Designing a minibinder for the DOMON domain of At4g17280

The target is the DOMON domain of At4g17280, a cytochrome b561 and DOMON domain-containing protein from Arabidopsis thaliana. Its binding site is built mainly from two strands, one at each end of the target sequence, which offer backbone hydrogen bonds and a mix of aromatic, aliphatic and polar side chains.

The target sequence is: LDSFLHYTYESSTGSLHIAYRHTKLTSGKWVAWAVNPTSTGMVGAQAIVAYPQSDGTVRVYTSPIRSYQTSLLEGDLSFNVSGLSATYQNNEIVVLASLKLAQDLGNGGTINTVWQDG

The starting design is a minibinder of 75 residues: RIYRVRARVENSEDVEGPVPEYRPADPDDDEEPEVEFTLRHERDGRGRNLLEMSVRADRPIYVRGAARIRLRPAQ

Predicted starting complex, target first:
Amino acid sequence: LDSFLHYTYESSTGSLHIAYRHTKLTSGKWVAWAVNPTSTGMVGAQAIVAYPQSDGTVRVYTSPIRSYQTSLLEGDLSFNVSGLSATYQNNEIVVLASLKLAQDLGNGGTINTVWQDG
Amino acid sequence: RIYRVRARVENSEDVEGPVPEYRPADPDDDEEPEVEFTLRHERDGRGRNLLEMSVRADRPIYVRGAARIRLRPAQ
């Protein structure tokens, strides 16, 4: 099982461009990738959730995590997300997104990321 | 139940990751899996980054991992 995060940070706009790839994802399973702007761990994480559907398309949505609850309910994140899409091919899911982070992260800004499958 | 992972981490200047957590995918399997986690980061000369997060296990598991990433501009 391998996961790959491709990312580029554009400091002029405060935008983080990501491609998250998760291999060996079989039907009935999902992935989540998140940034936690307030702490480490899952509480406060701002997640993107994706899973393949039976019709061959991929459901992808955003989910702010407010507690240790395992329900990944769809909702707006604390930052803007654009370009959100996902594909599923050869048991590999690829999620694309652009996250508009605060520009005060600037050079040397640090983000906490979390990923999970299920 | 959450199990500790034996980890090999190849940190870069910009990336640090704690030991990930896992749980068995089959709750009826009472054997503990052997799990190995590798975190690797590369940055090219154009500011494009790859973070590879590999998990090897001798039986099916679910994984939760984390990484702290320092963001640098693309120049």

The binder's fifth strand pairs with the target from Leu1 to Tyr7, and its sixth strand pairs with the target from Gly108 to Asp117. All structures and binding effects described here are computed predictions, not measurements. Each mutant is made from, and compared with, the best design so far, called the working design.

What's Ile69Tyr, in the binder's sixth strand, likely to do to binding? Likely diminish it. The isoleucine rests against target Tyr7 and Thr113 while its backbone pairs with target Ile111. With tyrosine, the binder can't be placed reliably, so there are no new contacts to trust. The ring may be too bulky for a space that suits a branched aliphatic side chain. Ile69 stays.

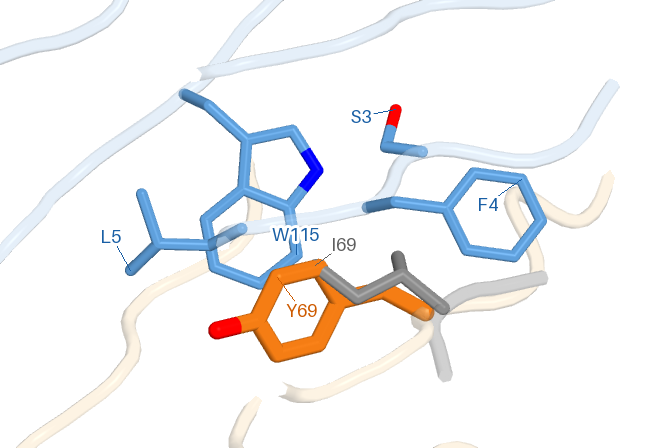
Ile69Tyr near target Ser3, Phe4, Leu5 and Trp115, with the old binder laid onto the new pose, the old side chain gray, the new one orange and target residues blue. The close-ups each come from a single predicted structure, whose polar contacts are dashed; the discussion ignores those that don't recur across predictions.

So if we introduce Asn49His in the fifth strand with Tyr62Arg and Ala67Val in the sixth, does predicted binding go down? No, it holds about steady. His49 loses the asparagine's hydrogen bonds to target Tyr7. Arg62 trades the tyrosine's contacts with target Lys29 and Gly118 for a hydrogen bond to the backbone of target Asp117, and Val67 keeps the alanine's contacts. The binder also shifts, making new contacts with target Leu1, so gains may offset losses. None of the three is kept.

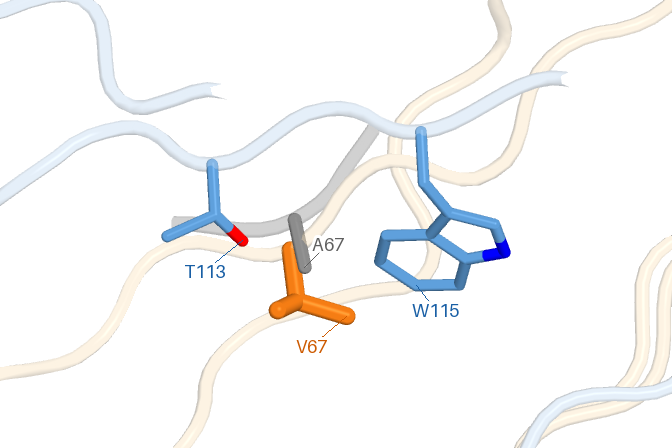
Ala67Val beside target Thr113 and Trp115.

What is the expected affinity change for the mutant with Ala66Val and Pro73His? None to speak of. In the sixth strand, valine settles against target Val114, which alanine only grazes. In the loop beyond, histidine keeps the proline's contact with target Ser11 and adds a hydrogen bond to it. Extra contacts need not improve a design, and the working design stays as it is.

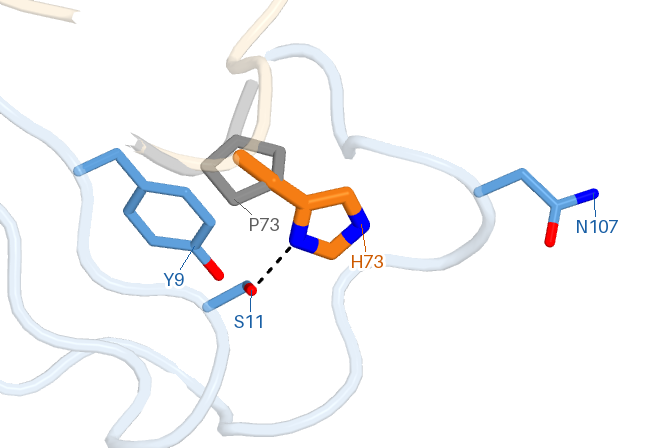
Pro73His with target Tyr9, Ser11 and Asn107.

What are Gly17Tyr and Val63Phe likely to do to binding? Likely nothing. Binder position 17 lies in a loop and has no lasting contact with the target before or after. In the sixth strand, Phe63 keeps the valine's hydrogen bonds to target Asp117 and brings its ring against target Trp115. Elsewhere, binder Ile69 loses touch with target Tyr7, which may cancel the benefit. This mutant is set aside.

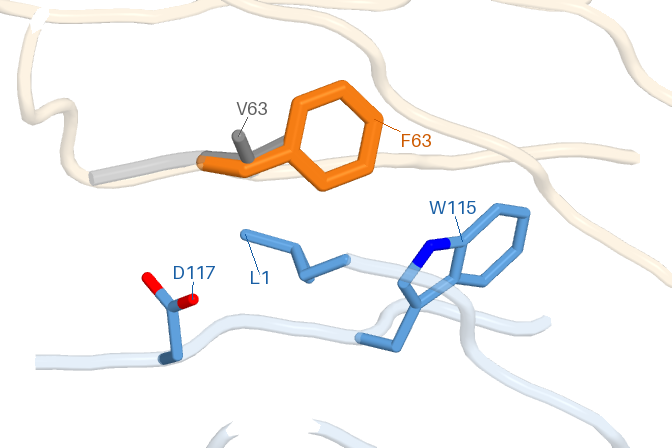
Val63Phe among target Leu1, Trp115 and Asp117.

If we introduce Gly17Tyr, Pro20Leu and Val63Phe together, does predicted binding go down? No, it goes up. Phe63 now lies against target Leu1, Trp115 and Asp117, where valine offers only backbone hydrogen bonds. The sole difference from the previous mutant is Pro20Leu, so it tips the balance in this combination, although neither proline nor leucine holds a contact with the target. Proline lacks a backbone NH and fits strands poorly, so replacing it may steady the binder's third strand. All three substitutions enter the working design.

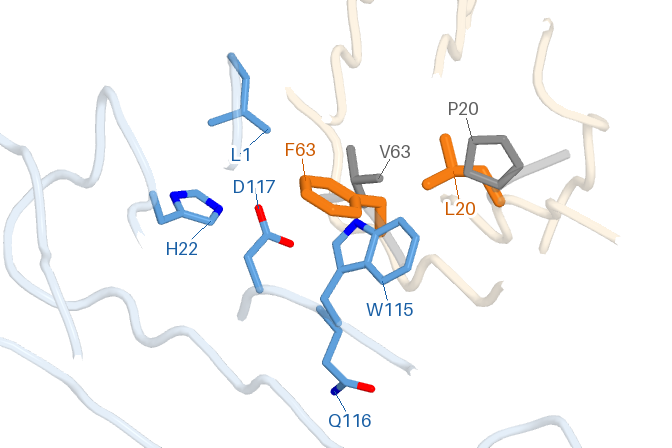
Val63Phe and Pro20Leu with target Leu1, His22, Trp115, Gln116 and Asp117.

What is the expected affinity change with Arg1Gln and Asn11Gly? An increase. Both sit in binder loops, and neither position engages the target before or after. At the interface, binder Asn49 and Ile69 recover contacts with target Tyr7, while binder Leu71 leaves target Tyr7 and Leu16 for target Leu105. These shifts don't clearly explain the gain, and neither substitution can be credited alone. Both are carried forward.

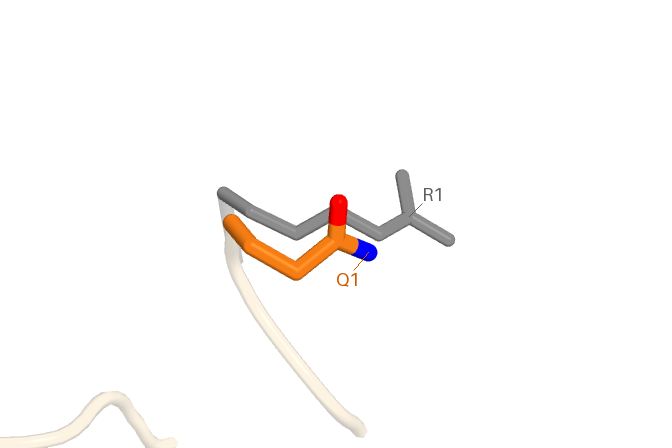
Arg1Gln, with no target residue near enough to be drawn.

What's Arg70His likely to do to binding? Likely weaken it. The arginine, in the sixth strand, lies against target Thr110, and histidine replaces that packing with a hydrogen bond. Binder Asn49 and Ile69 also each lose a contact with target Tyr7. A long, flexible side chain may cover the neighboring strand better than a short ring does, even one that forms a hydrogen bond. Arg70 stays.

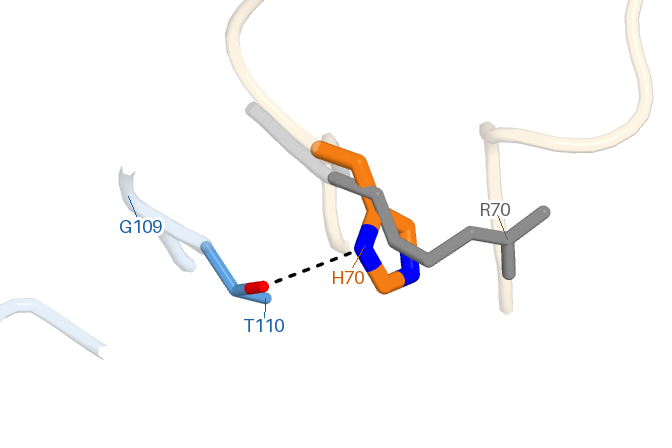
Arg70His next to target Gly109 and Thr110.

So if we introduce Arg64Ser, also in the sixth strand, does predicted binding go down? Yes, it drops. Arginine reaches across target Met42, Val114 and Gln116 and forms a hydrogen bond with the last. Serine keeps only a contact with target Gln116, without the bond. It is probably too short to do the arginine's two jobs, covering nonpolar surface with its stem and bonding through its polar end. The working design keeps Arg64.

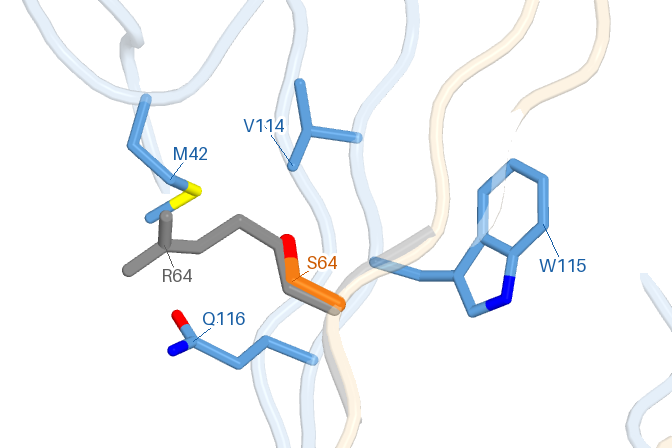
Arg64Ser with target Met42, Val114, Trp115 and Gln116.

What is the expected affinity change for the Leu71Tyr mutant? A slight increase. Near the end of the sixth strand, leucine touches target Tyr9, Leu105 and Ile111 and pairs its backbone with target Gly109. Tyrosine preserves all of this and also reaches target Tyr7. The larger ring seems to fill this aromatic and aliphatic patch a little better, and Tyr71 joins the working design.

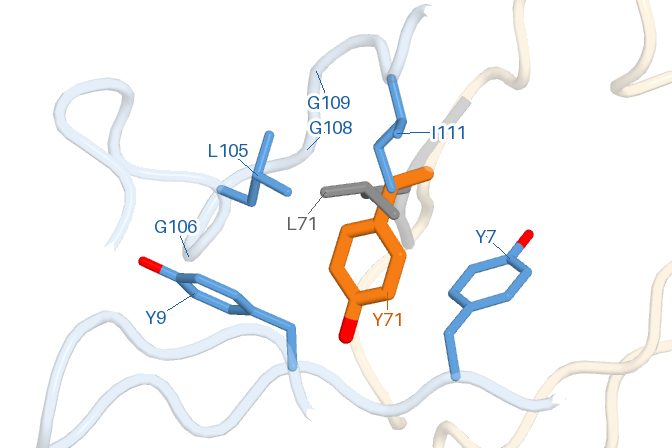
Leu71Tyr among target Tyr7, Tyr9, Leu105, Gly109 and Ile111.

What's Ser54Gln, in the fifth strand, likely to do to binding? Likely diminish it greatly. Serine forms a hydrogen bond with target Asp2, and glutamine keeps that bond while pressing against the same residue. Elsewhere, binder Leu39 loses contact with target Trp115. The local contacts don't explain so large a fall, though a longer side chain may disturb how the strands sit together. Ser54 stays.

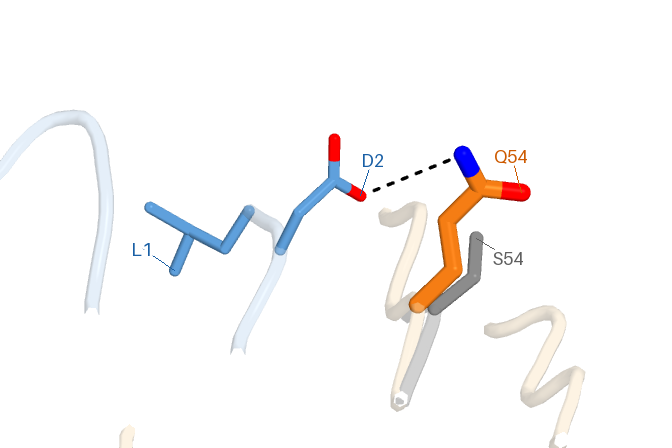
Ser54Gln beside target Leu1 and Asp2.

If we introduce Glu52Gln in the same strand, does predicted binding go down? No, it stays about level. The glutamate rests on target Phe4, with its negative charge close to that of target Asp2. Glutamine keeps the packing and removes the charge. That sounds helpful, but the repulsion may be mild, or its relief may be offset as binder Met53 loses contact with target Phe4. The substitution is not adopted.

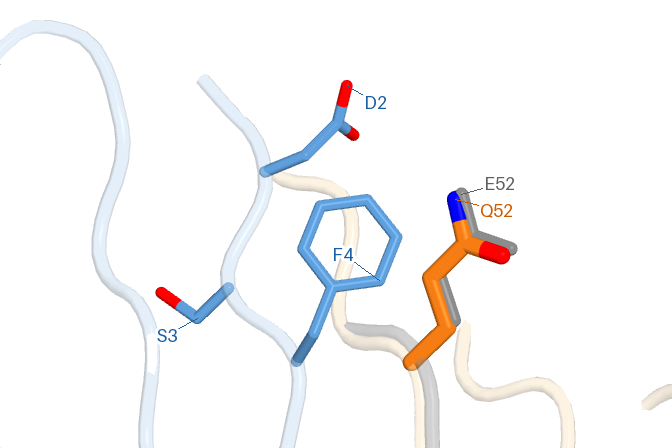
Glu52Gln with target Asp2, Ser3 and Phe4.

What affinity change should we expect from Arg59Gly, Ala67Val and Tyr71Leu together? None to speak of. Binder position 59 is in a loop and has no stable target contact either way. Val67, like alanine, touches target Trp115, and its backbone adds a hydrogen bond to target Thr113. Leu71 gives up the tyrosine's reach to target Tyr7 and Leu105. Small gains and losses may balance, and the working design is unchanged.

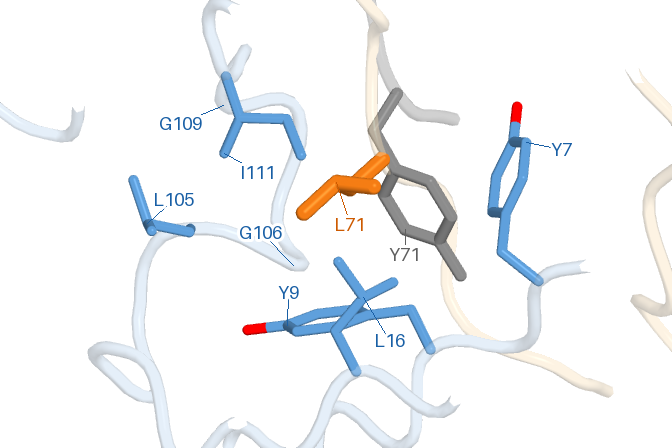
Tyr71Leu with target Tyr7, Tyr9, Leu16, Leu105 and Ile111.

What are Ser54Leu, Arg56Ile and Ile61Glu likely to do to binding? Likely weaken it severely. In the working design's fifth strand, Ser54 and Arg56 hold target Asp2 through a hydrogen bond and a salt bridge, and Arg56 also bonds to the backbone of target Leu1. Binder Ile61, in the sixth strand, only brushes target Asp117. The mutant yields no trustworthy bound structure. Plausibly, two greasy side chains deprive one aspartate of its partners while glutamate brings a like charge near the other, but the effects can't be separated. All three are discarded.

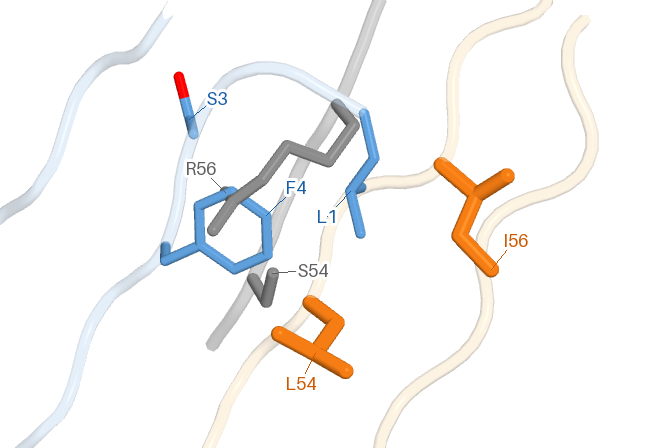
Ser54Leu and Arg56Ile near target Leu1, Ser3 and Phe4, with the old binder laid onto the new pose.

So if we introduce Ile2Val, Gly65Val and Ala66Thr, does predicted binding go down? Yes, it drops sharply. Binder position 2 is a loop residue with no lasting target contact. In the sixth strand, Val65 keeps the glycine's backbone pairing with target Trp115, and Thr66 meets target Val114 more fully than alanine does. Binder Leu39 and Met53, however, lose contact with target Trp115 and Phe4, respectively. A branched side chain in place of glycine may force repacking around the tryptophan, though no mutant tests it alone. None is kept.

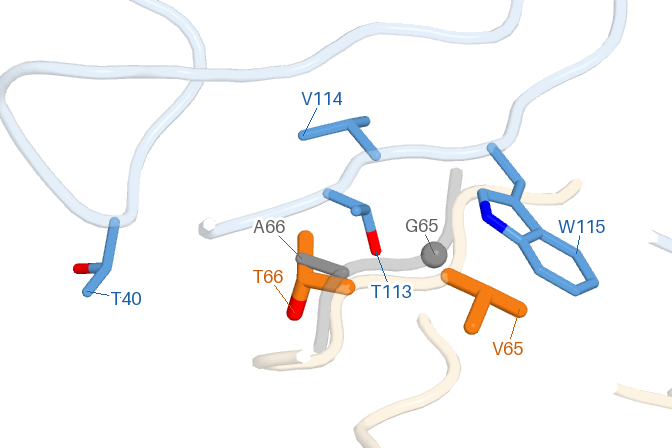
Gly65Val and Ala66Thr with target Thr40, Thr113, Val114 and Trp115.

What is the expected affinity change for the mutant with Pro18Ala, Asn49Ser and Tyr71Leu? Little or none. Binder position 18, in a loop, engages the target in neither form. Ser49 retains the asparagine's backbone pairing and packing with target Tyr7, which suggests the amide is dispensable. Leu71 loses target Tyr7 but keeps the tyrosine's other partners, in line with the ring having only a small advantage. The working design stands.

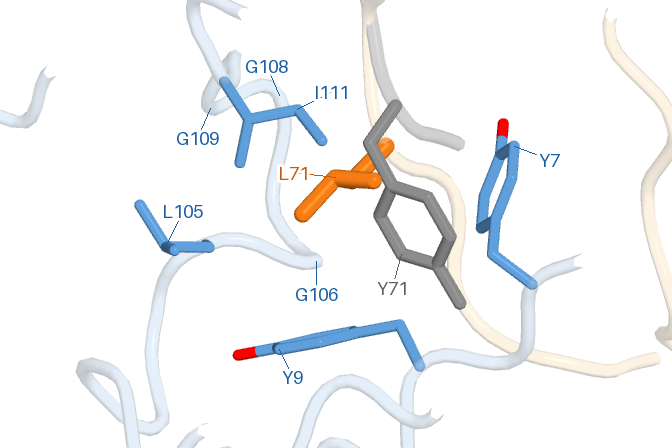
Tyr71Leu among target Tyr7, Tyr9, Leu105, Gly109 and Ile111.

What are Glu52Met and Ser54Asn likely to do to binding? Probably diminish it, though the prediction is uncertain. Methionine keeps the glutamate's contact with target Phe4 and sheds its charge, while asparagine keeps the serine's hydrogen bond to target Asp2. Those contacts offer no clear cause. Given the Ser54Gln result, extra size at binder position 54 is a reasonable suspect, but methionine may contribute. Neither is carried forward.

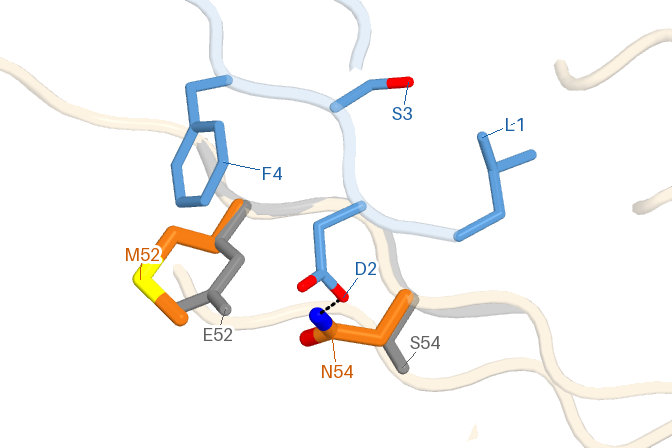
Glu52Met and Ser54Asn along target Leu1, Asp2, Ser3 and Phe4.

If we introduce Leu39Tyr, Arg56Lys and Tyr62Phe, does predicted binding go down? Yes, by a large margin. Tyr39, in the fourth strand, touches target Trp115 as leucine does, and Phe62 keeps the tyrosine's contact with target Gly118. Lys56, though still positive, loses both the salt bridge to target Asp2 and the hydrogen bond to target Leu1. Binder Phe63 also parts from target Trp115. Losing arginine's broad bonding group, crowding the tryptophan, or both could be responsible. This mutant is set aside.

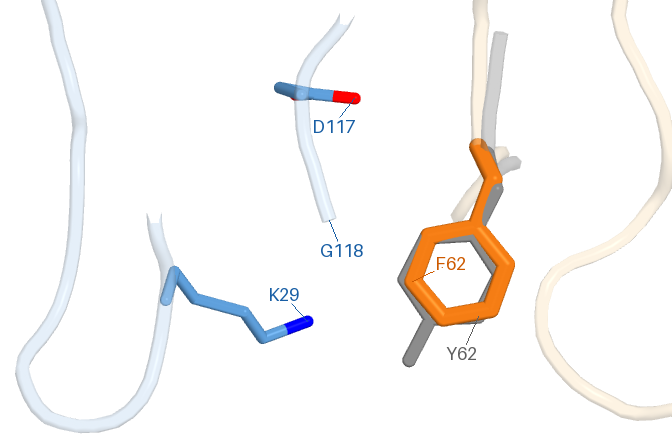
Tyr62Phe beside target Lys29, Asp117 and Gly118.

The best design overall is the working design carrying Arg1Gln, Asn11Gly, Gly17Tyr, Pro20Leu, Val63Phe and Leu71Tyr. It is predicted to bind far better than the starting design, and its interface is modelled with confidence.

Its sequence is: QIYRVRARVEGSEDVEYPVLEYRPADPDDDEEPEVEFTLRHERDGRGRNLLEMSVRADRPIYFRGAARIRYRPAQ

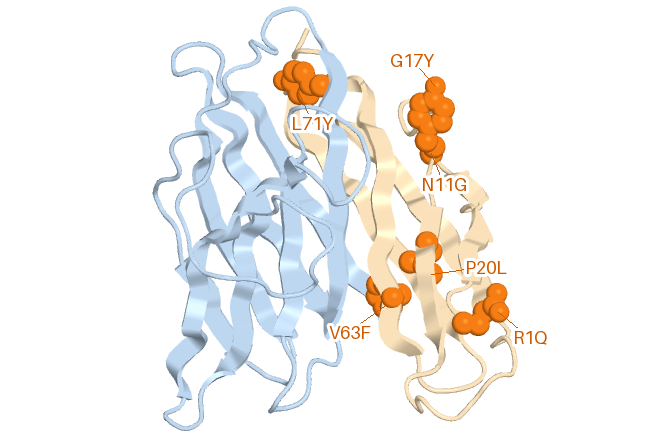
The whole final complex, with the target pale blue, the binder pale orange and the side chains that differ from the start shown as orange spheres.

What, then, does this target want from a binder? The predictions favor two strands that pair backbone to backbone with it, binder residues 49 to 55 along target Leu1 to Tyr7 and binder residues 63 to 71 along target Gly109 to Asp117. They favor nonpolar side chains around target Trp115, supplied by binder Phe37, Leu39, Met53, Phe63 and Ala67. Near target Tyr7, they prefer isoleucine to tyrosine at binder position 69, and a large hydrophobic residue at 71, with tyrosine slightly ahead of leucine.

On the polar side, the predictions favor a small serine at binder position 54 and an arginine at 56 facing target Asp2, along with long arginines at 64 and 70 to cover target Gln116 and Thr110. They argue against enlarging binder Ser54 or shortening Arg64 or Arg70. Less certainly, because those substitutions come in groups, they also argue against replacing binder Arg56 or adding bulk at Gly65 or Leu39. Binder positions 49, 52 and 67 appear to tolerate modest changes, and positions with no direct hold on the target count too, with leucine favored over proline at position 20 in the binder's third strand.